# Antibody Fv replacements at the interface with lipoprotein Spr

The target is lipoprotein Spr from Vibrionaceae.

Target sequence: MYQFYNEWEGTPYRLGGTKKSGIDCSAFVQKAFVEAYKMSLPRTTRQQSKQGVEMSWSDAQQGDLVFFKTKRSTYHVGIYLGNKQFMHASTSKGVIISRIDNPYWASKFWQVRRVTM

Starting Fv: VH: QVQLVQSGGEVKKPGASVKVSCKASGYSFEDDTISWVRQAPGQGLEWMGWIIVPFGAINYEQKFQGRVTMTTDTSTGTAYMELRSLTSDDTAVYYCARSPGGRGGRRLGGAMDVWGQGTTVTVSS VL: DIQLTQSPDSLAVSLGERATINCKSSQSLDEYEDEGDGLAWYQQKPGQPPKLLIYWASTRASGVPDRFSGSGSGTDFTLTISSLQAEDVAVYYCQQYDGLPTTFGGGTKVDIK

This is the structural model for those sequences.
């Protein structure tokens, strides 16, 4: 995951984007799973939110998907890295690592999903 | 029975501090958001801040930034709010309230379904 | 910050008649989609803590009588008491949790005419 992150870090956000010129949150997760785990995930955040098994936050592990309810018509997804960190394509900052205990992200937290069984 | 039980009323002098406790009874609050809301005599409700317990994430309302500290002790199921440098304008009933959390995200968002009974703090010179 | 303006400040309604309370937001409450708008209504009787009536603008909380309903979206929200009962004499508050800080309206006192 960190090797994948280093390749994509700073890539700007683009709704519907799938490329280094711009990528959205679910496409970033999709590409990370293809490259790191050779797994295909659905294209949209809403579809991804239904994959795998729902986990409690206390059981979250590196590689789990973390979901947020942020804006109208927009759910948000990232990949948990441990230590309360997740990587994602942020709408304001592009591909970055953020903290789930940041008050903004904590207040928008929805669920954790484990898809790598 | 799900309850939030607060500490008793207090009389304070200007410049003092107050620390109000809020104990969860009948459930575990480890997935909750705990808000603190005050109400001065004859006035409306004023949100002071919250702590999102599972993450330890805190937001203080700007008016209280620097004067308030919100903490939890999950081993006892108790939330605390300390307000420092009291003035007569801080005379109010102080409530704790929960917004329930859980699997699948926040069920009520920031709405508060269980409230403590309130703690009256009187600040007089 | 998002300001909530309630109207009227006070309201007198005959028993069995409809009471209508308005809450207007300074900006659209559109952060959430699937649950509804981040707006709640509370009832507060003298000497008691507030009691949650409505959340997500229109969802009735558990144990709240059917005569209470919430409606509206965006900037304009309404609490309706379809047939006022004696026990409904209280102050009513709206709250937005669409943005931080969460804020309350100024309250509406409901009395029997």
């Amino acid at each position: 995951m960190y090797q994948f992150y280093n390749e994509w870090e700073g890539t700007p956000y683009r709704l519907g984007g799938t490329k280094k010129s711009g990528i959205d949150c679910s496409a970033f997760v999709q590409k990370a799973f293809v490259e790191a785990y050779k797994m295909s995930l659905p294209r949209t955040t809403r579809q991804q939110s239904k994959q795998g098994v729902e986990m409690s936050w206390s059981d979250a592990q590196q590689g789990d998907l973390v979901f947020f309810k942020t804006k109208r018509s927009t759910y948000h997804v990232g990949i948990y890295l441990g230590n309360k960190q997740f990587m994602h394509a942020s709408t304001s900052k592009g591909v970055i690592i953020s903290r789930i205990d940041n008050p903004y992200w904590a207040s928008k937290f929805w669920q954790v999903r484990r898809v790598t069984m | 029975q799900v309850q939030l039980v607060q500490s008793g009323g207090e009389v304070k002098k200007p410049g003092a501090s107050v620390k109000v406790s809020c104990k969860a009874s009948g459930y575990s609050f480890e997935d909750d958001t705990i808000s603190w809301v005050r109400q001065a005599p004859g006035q409306g409700l004023e949100w002071m801040g919250w702590i999102i317990v599972p993450f330890g994430a805190i937001n203080y309302e700007q008016k209280f930034q620097g004067r308030v500290t919100m903490t939890t002790d999950t081993s006892t199921g108790t939330a605390y709010m300390e307000l420092r440098s009291l003035t007569s304008d801080d005379t109010a009933v102080y409530y704790c309230a929960r917004s329930p959390g859980g699997r699948g995200g926040r069920r009520l968002g920031g709405a508060m379904d269980v409230w403590g009974q309130g703690t009256t703090v009187t600040v007089s010179s | 910050d998002i300001q909530l303006t309630q109207s009227p400040d006070s309201l007198a309604v005959s028993l069995g008649e409809r009471a209508t309370i308005n809450c207007k937001s300074s900006q659209s409450l559109d952060e959430y989609e699937d649950e509804g708008d981040g707006l709640a209504w509370y009832q507060q009787k003298p000497g008691q803590p507030p009691k949650l009536l409505i959340y997500w603008a229109s969802t009735r909380a558990s144990g709240v009588p059917d005569r209470f309903s919430g409606s509206g979206s965006g900037t304009d929200f309404t609490l309706t008491i379809s047939s006022l009962q004696a026990e409904d004499v209280a102050v009513y508050y709206c709250q937005q949790y669409d943005g931080l800080p969460t804020t309350f309206g100024g309250g509406t006192k409901v009395d029997i005419k």

All structures and effects on binding described here are computational predictions, not measurements.

## CDR-L1 and the heavy-chain loops

The first mutant combines L:E31W and L:E33D in CDR-L1 (H: and L: mark the antibody chains, target residues have no prefix, and each chain is numbered sequentially). L:E31 lies against K71 and forms a salt bridge with K108, while L:E33 hydrogen-bonds to S73. Our model estimates that the pair boosts binding. L:W31 rests on K69, L:D33 pairs with R46 and hydrogen-bonds to Y75, and H:P54 gains a backbone hydrogen bond to W57. The shorter acid may suit R46 and Y75, although neither replacement is tested alone. This mutant becomes the template, the best design so far.

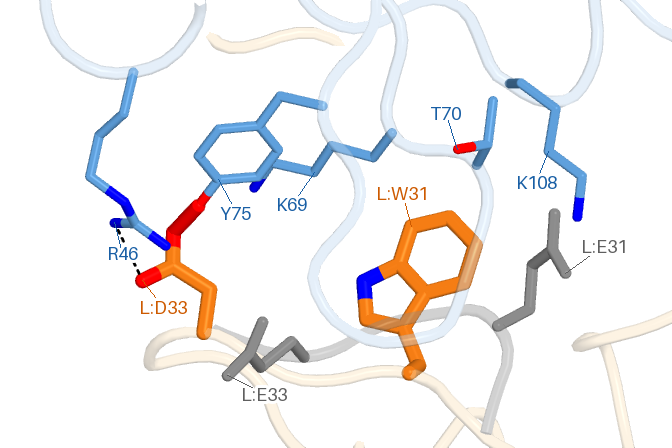
L:E31W and L:E33D near R46, K69, T70, Y75 and K108, with the old binder overlaid on the new pose (old side chains gray, new orange, target blue). Dashes in these pictures mark polar contacts in a single prediction; the text counts only contacts that most of the models share.

H:I58Y and H:G105I alter an isoleucine that grazes P103 and a glycine whose backbone hydrogen-bonds to that of W110. If we introduce both, we see looser predicted binding. H:Y58 remains peripheral, and H:I105 lies against F109 and W110 without the backbone bond. That loss may outweigh the added packing and new light-chain contacts with T70 and R72.

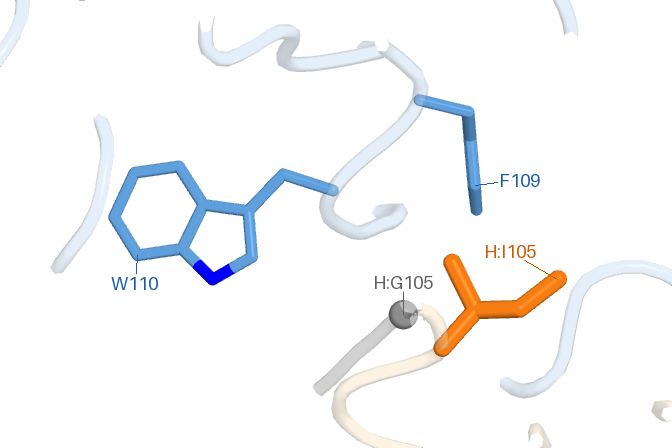
H:G105I beside F109 and W110.

H:I58V varies the same position near P103, and L:D33L replaces the partner of R46 and Y75. Once they are introduced, the modelled interaction weakens. H:V58 still only brushes P103, while L:L33 contacts T74 instead. Leucine can form neither the salt bridge nor the side-chain hydrogen bond, a likely source of the loss.

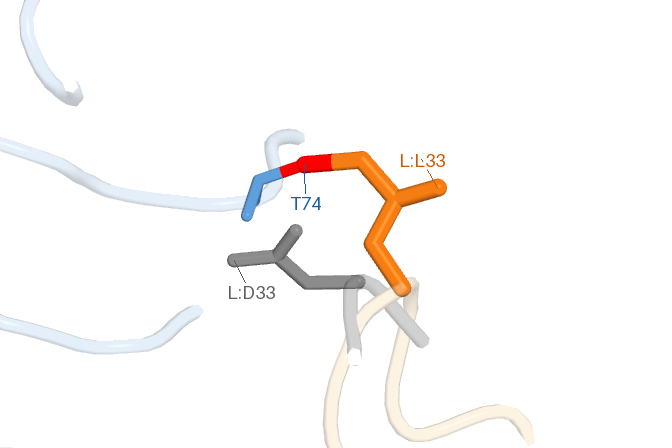
L:D33L near T74, with the old binder overlaid on the new pose.

## CDR-L3 and CDR-H2

L:P101T replaces a CDR-L3 proline that has no stable target contact. Our model estimates that it greatly boosts binding, and the mutant becomes the template. The threonine makes no stable contact either, but H:W50 now meets P103 and L:L100 meets Y104. The effect is probably indirect, with removal of the rigid proline letting nearby residues settle against this target helix.

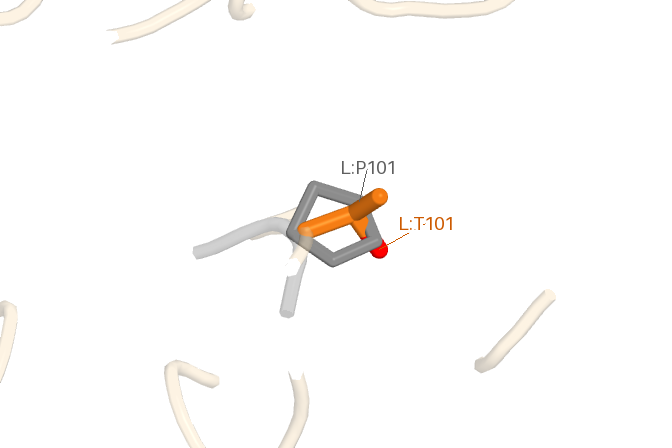
L:P101T, with no target residue close enough to draw.

H:W50V replaces the CDR-H2 tryptophan lying against P103 and S107. If we introduce it, the prediction is looser binding. H:V50 has no persistent contact, and hydrogen bonds from H:F55 to K84 and from H:R106 to S107 disappear, despite light-chain gains at Y75 and S107. Valine appears too short to reach the helix.

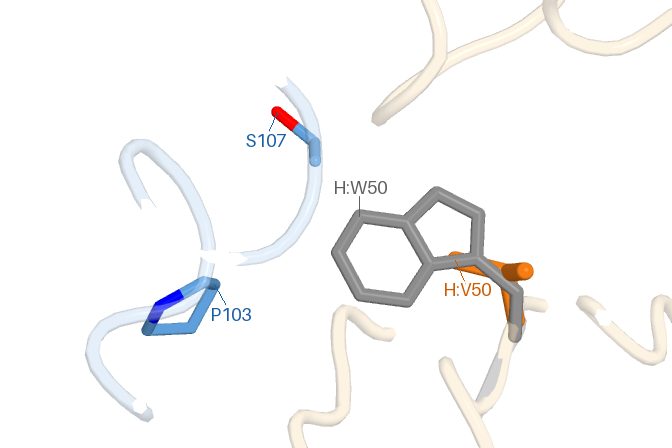
H:W50V beside P103 and S107.

H:F55L alters a residue that nestles among W57, I100, D101, A106 and F109 and makes a backbone hydrogen bond to K84. Once it is introduced, the computed interaction weakens. Leucine keeps all these partners except D101. A few contacts form elsewhere, but H:I52 leaves S107 and H:R103 loses its salt bridge to E54. This largely hydrophobic site seems better filled by an aromatic ring.

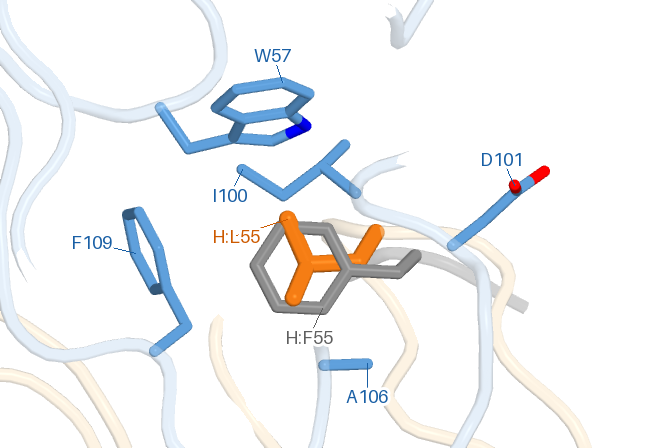
H:F55L among W57, I100, D101, A106 and F109.

## Around the heavy-chain contact surface

H:I52V shortens a side chain resting on A106 and S107, and H:G104A adds a methyl group to a glycine skirting E54, K69 and W110. Our model estimates that together they sharply diminish binding. H:V52 scarcely reaches A106, H:A104 has no stable contact, and H:R106 loses its hydrogen bond to the S107 backbone. Poorer helix packing, a less flexible CDR-H3, or both may be responsible.

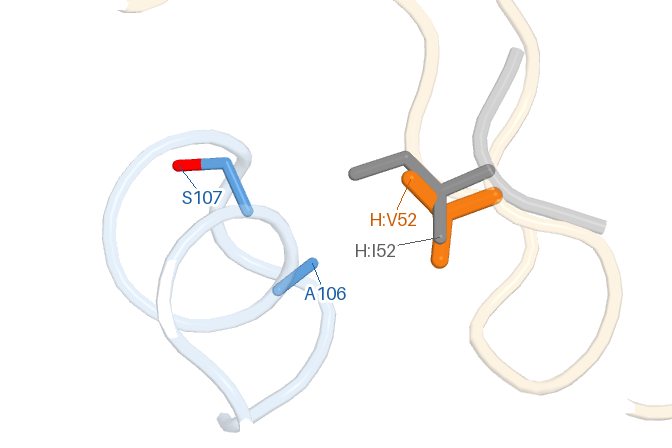
H:I52V beside A106 and S107.

L:D98Y replaces a CDR-L3 aspartate in marginal contact with K108. If we introduce it, we see much looser predicted binding. The tyrosine is equally marginal, so its own contacts do not explain the result. H:W50, however, loses both P103 and S107, which suggests that CDR-L3 again influences how the heavy chain meets the helix.

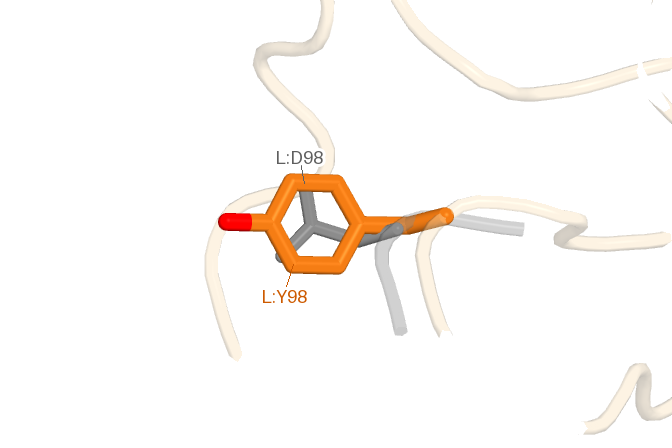
L:D98Y, with no target residue near enough to show.

H:G104S and H:G105R replace two glycines that lightly touch the target, the first at E54, K69 and W110 and the second at F109 and W110. Once both are introduced, the predicted interaction weakens. H:S104 finds no steady partner and H:R105 only skims A106 and F109, although L:D33 gains contacts with R46 and S73. The side chains may restrict the loop while offering little in return.

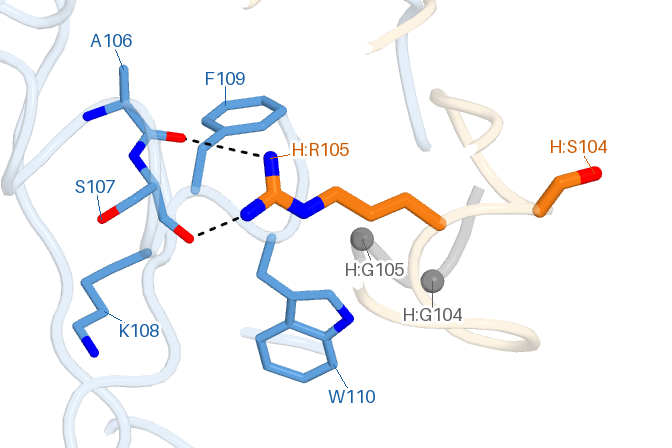
H:G104S and H:G105R near A106, S107, K108, F109 and W110.

H:P54V, at a proline with a backbone hydrogen bond to W57, is paired with H:F55L in the site lined by W57, I100 and F109. Our model estimates that the pair greatly diminishes binding. H:V54 touches W57 without the hydrogen bond, H:L55 again lacks D101, and H:I52 leaves S107. Because the drop exceeds that for H:F55L alone, the proline probably contributes, perhaps by holding the shape of the loop.

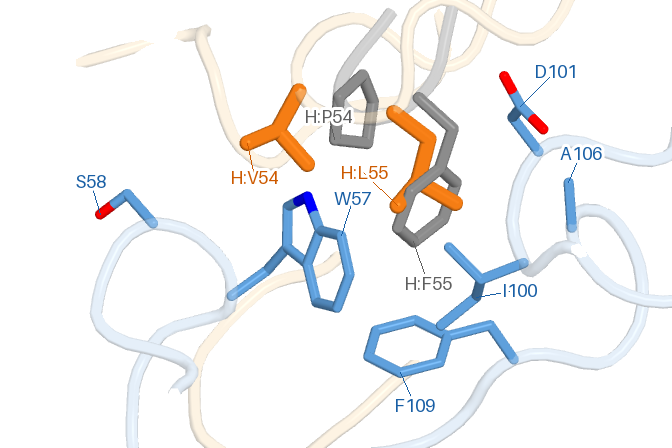
H:P54V and H:F55L among W57, S58, I100, D101, A106 and F109.

H:F55W enlarges the ring in that same site, while L:Y32F removes the hydroxyl from a tyrosine lying against K69. If we introduce both, the prediction is tighter binding, and this mutant becomes the template. H:W55 gives up A106, reaches A60 and keeps its other partners, whereas L:F32 only grazes K69. In CDR-H1, H:E30 engages S58 and H:D31 meets S56, although H:I52, H:P54 and H:R103 each lose an interaction. Better filling by a larger aromatic would agree with the leucine results, but the two replacements are not separated.

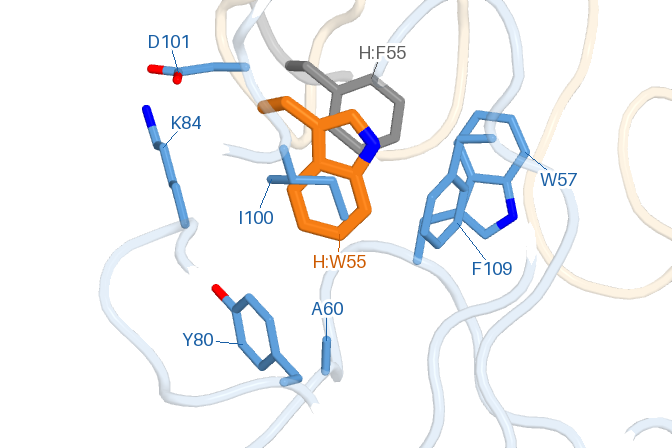
H:F55W among W57, A60, Y80, K84, I100, D101 and F109.

## CDR-H3 and the surrounding loops

H:G102S and H:R103Y alter a glycine whose backbone hydrogen-bonds to W57 and an arginine resting on E54. Once they are introduced, the modelled interaction weakens greatly. The mutant cannot be placed reliably on the target, so its contacts are unknown. The loop may depend on the flexibility of glycine or on a positive charge near E54.

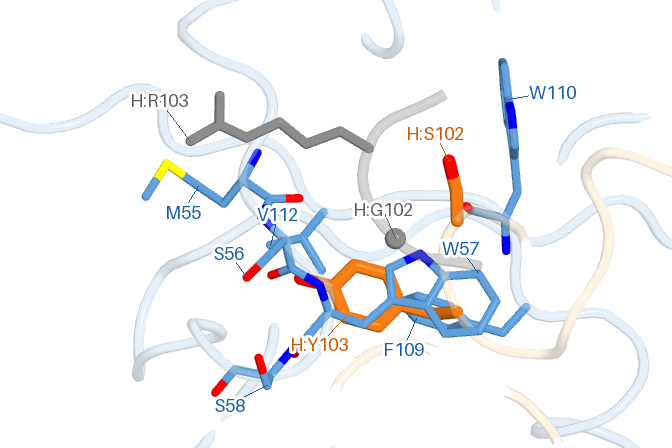
H:G102S and H:R103Y, overlaid on the template pose, near M55, S56, W57, S58, F109, W110 and V112.

H:A57G removes a methyl group lying against D101, and L:F32L replaces a ring at the edge of K69. Our model estimates that the pair strongly diminishes binding. Here too the binding orientation is uncertain, leaving no contacts to explain the loss or assign it to either replacement.

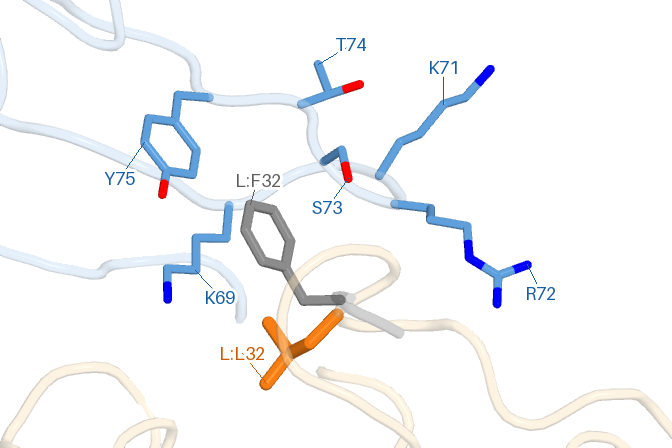
L:F32L, overlaid on the template pose, near K69, K71, R72, S73, T74 and Y75.

H:R106Q is combined with L:L100R. H:R106 lies against W57 and S107 and hydrogen-bonds to the backbones of A106 and F109, while L:L100 covers P103 and Y104. If we introduce both, we see far looser predicted binding. H:Q106 retains W57 and bonds to the S107 and F109 backbones, L:R100 keeps only Y104, and several CDR-H1 contacts with S56, W57 and S58 vanish. Reduced helix packing at both positions may unsettle the wider interface.

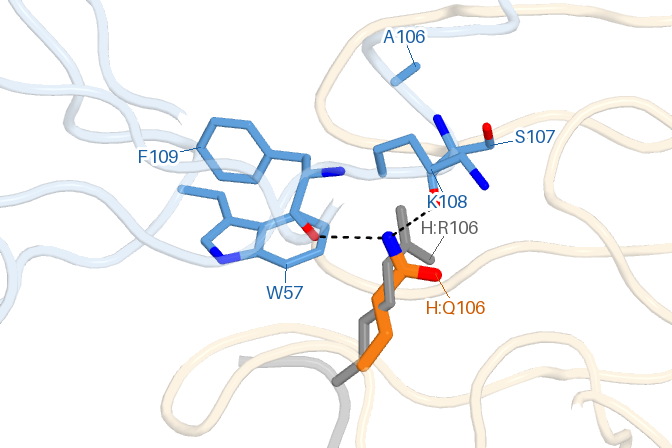
H:R106Q near W57, A106, S107, K108 and F109.

H:G102W and L:D30W replace the glycine bonded to W57 and an aspartate that brushes R72. Once they are introduced, the computed interaction weakens sharply. H:W102 meets K69, F109 and W110 but lacks the W57 bond, L:W30 has no stable partner, and CDR-H1 loses contacts with S56 and S58. Bulk at H:102 plausibly displaces the heavy chain from this region.

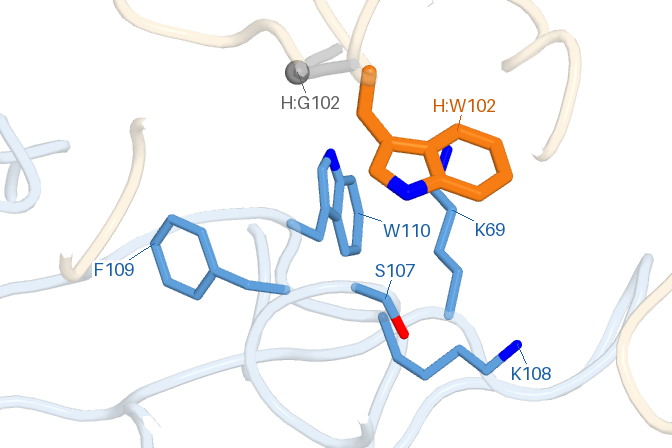
H:G102W near K69, S107, K108, F109 and W110, with the old binder overlaid on the new pose.

## The complete interface

The best design carries L:E31W, L:Y32F, L:E33D, L:P101T and H:F55W, and is predicted to bind far better than the starting Fv.

Final Fv: VH: QVQLVQSGGEVKKPGASVKVSCKASGYSFEDDTISWVRQAPGQGLEWMGWIIVPWGAINYEQKFQGRVTMTTDTSTGTAYMELRSLTSDDTAVYYCARSPGGRGGRRLGGAMDVWGQGTTVTVSS VL: DIQLTQSPDSLAVSLGERATINCKSSQSLDWFDDEGDGLAWYQQKPGQPPKLLIYWASTRASGVPDRFSGSGSGTDFTLTISSLQAEDVAVYYCQQYDGLTTTFGGGTKVDIK

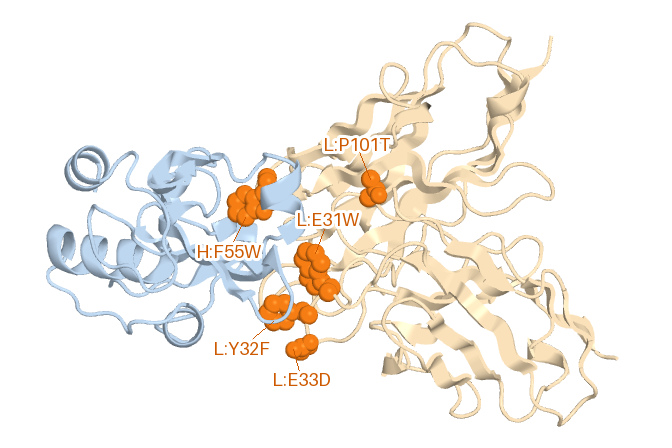
The final complex, with the target pale blue, the binder pale orange and side chains that differ from the start as orange spheres.

The predictions favor a large aromatic at H:55 against W57, I100 and F109, with proline beside it at H:54. They also favor sizeable hydrophobic side chains (H:W50, H:I52 and L:L100) along the helix from P103 to S107. Polar contacts surround this core: H:R106 donates hydrogen bonds to the target backbone, H:E30 and H:D31 bond to S58, and L:E35 pairs with K69. Threonine is preferred to proline at L:101, and aspartate to tyrosine at L:98, although neither position makes substantial contact.

The predictions argue against smaller side chains at H:50 and H:55. With less certainty, since the evidence comes from paired replacements, they also argue against removing the acid at L:33, replacing H:R103 or H:R106, or adding side chains to H:G102, H:G104 and H:G105, even where these create new packing.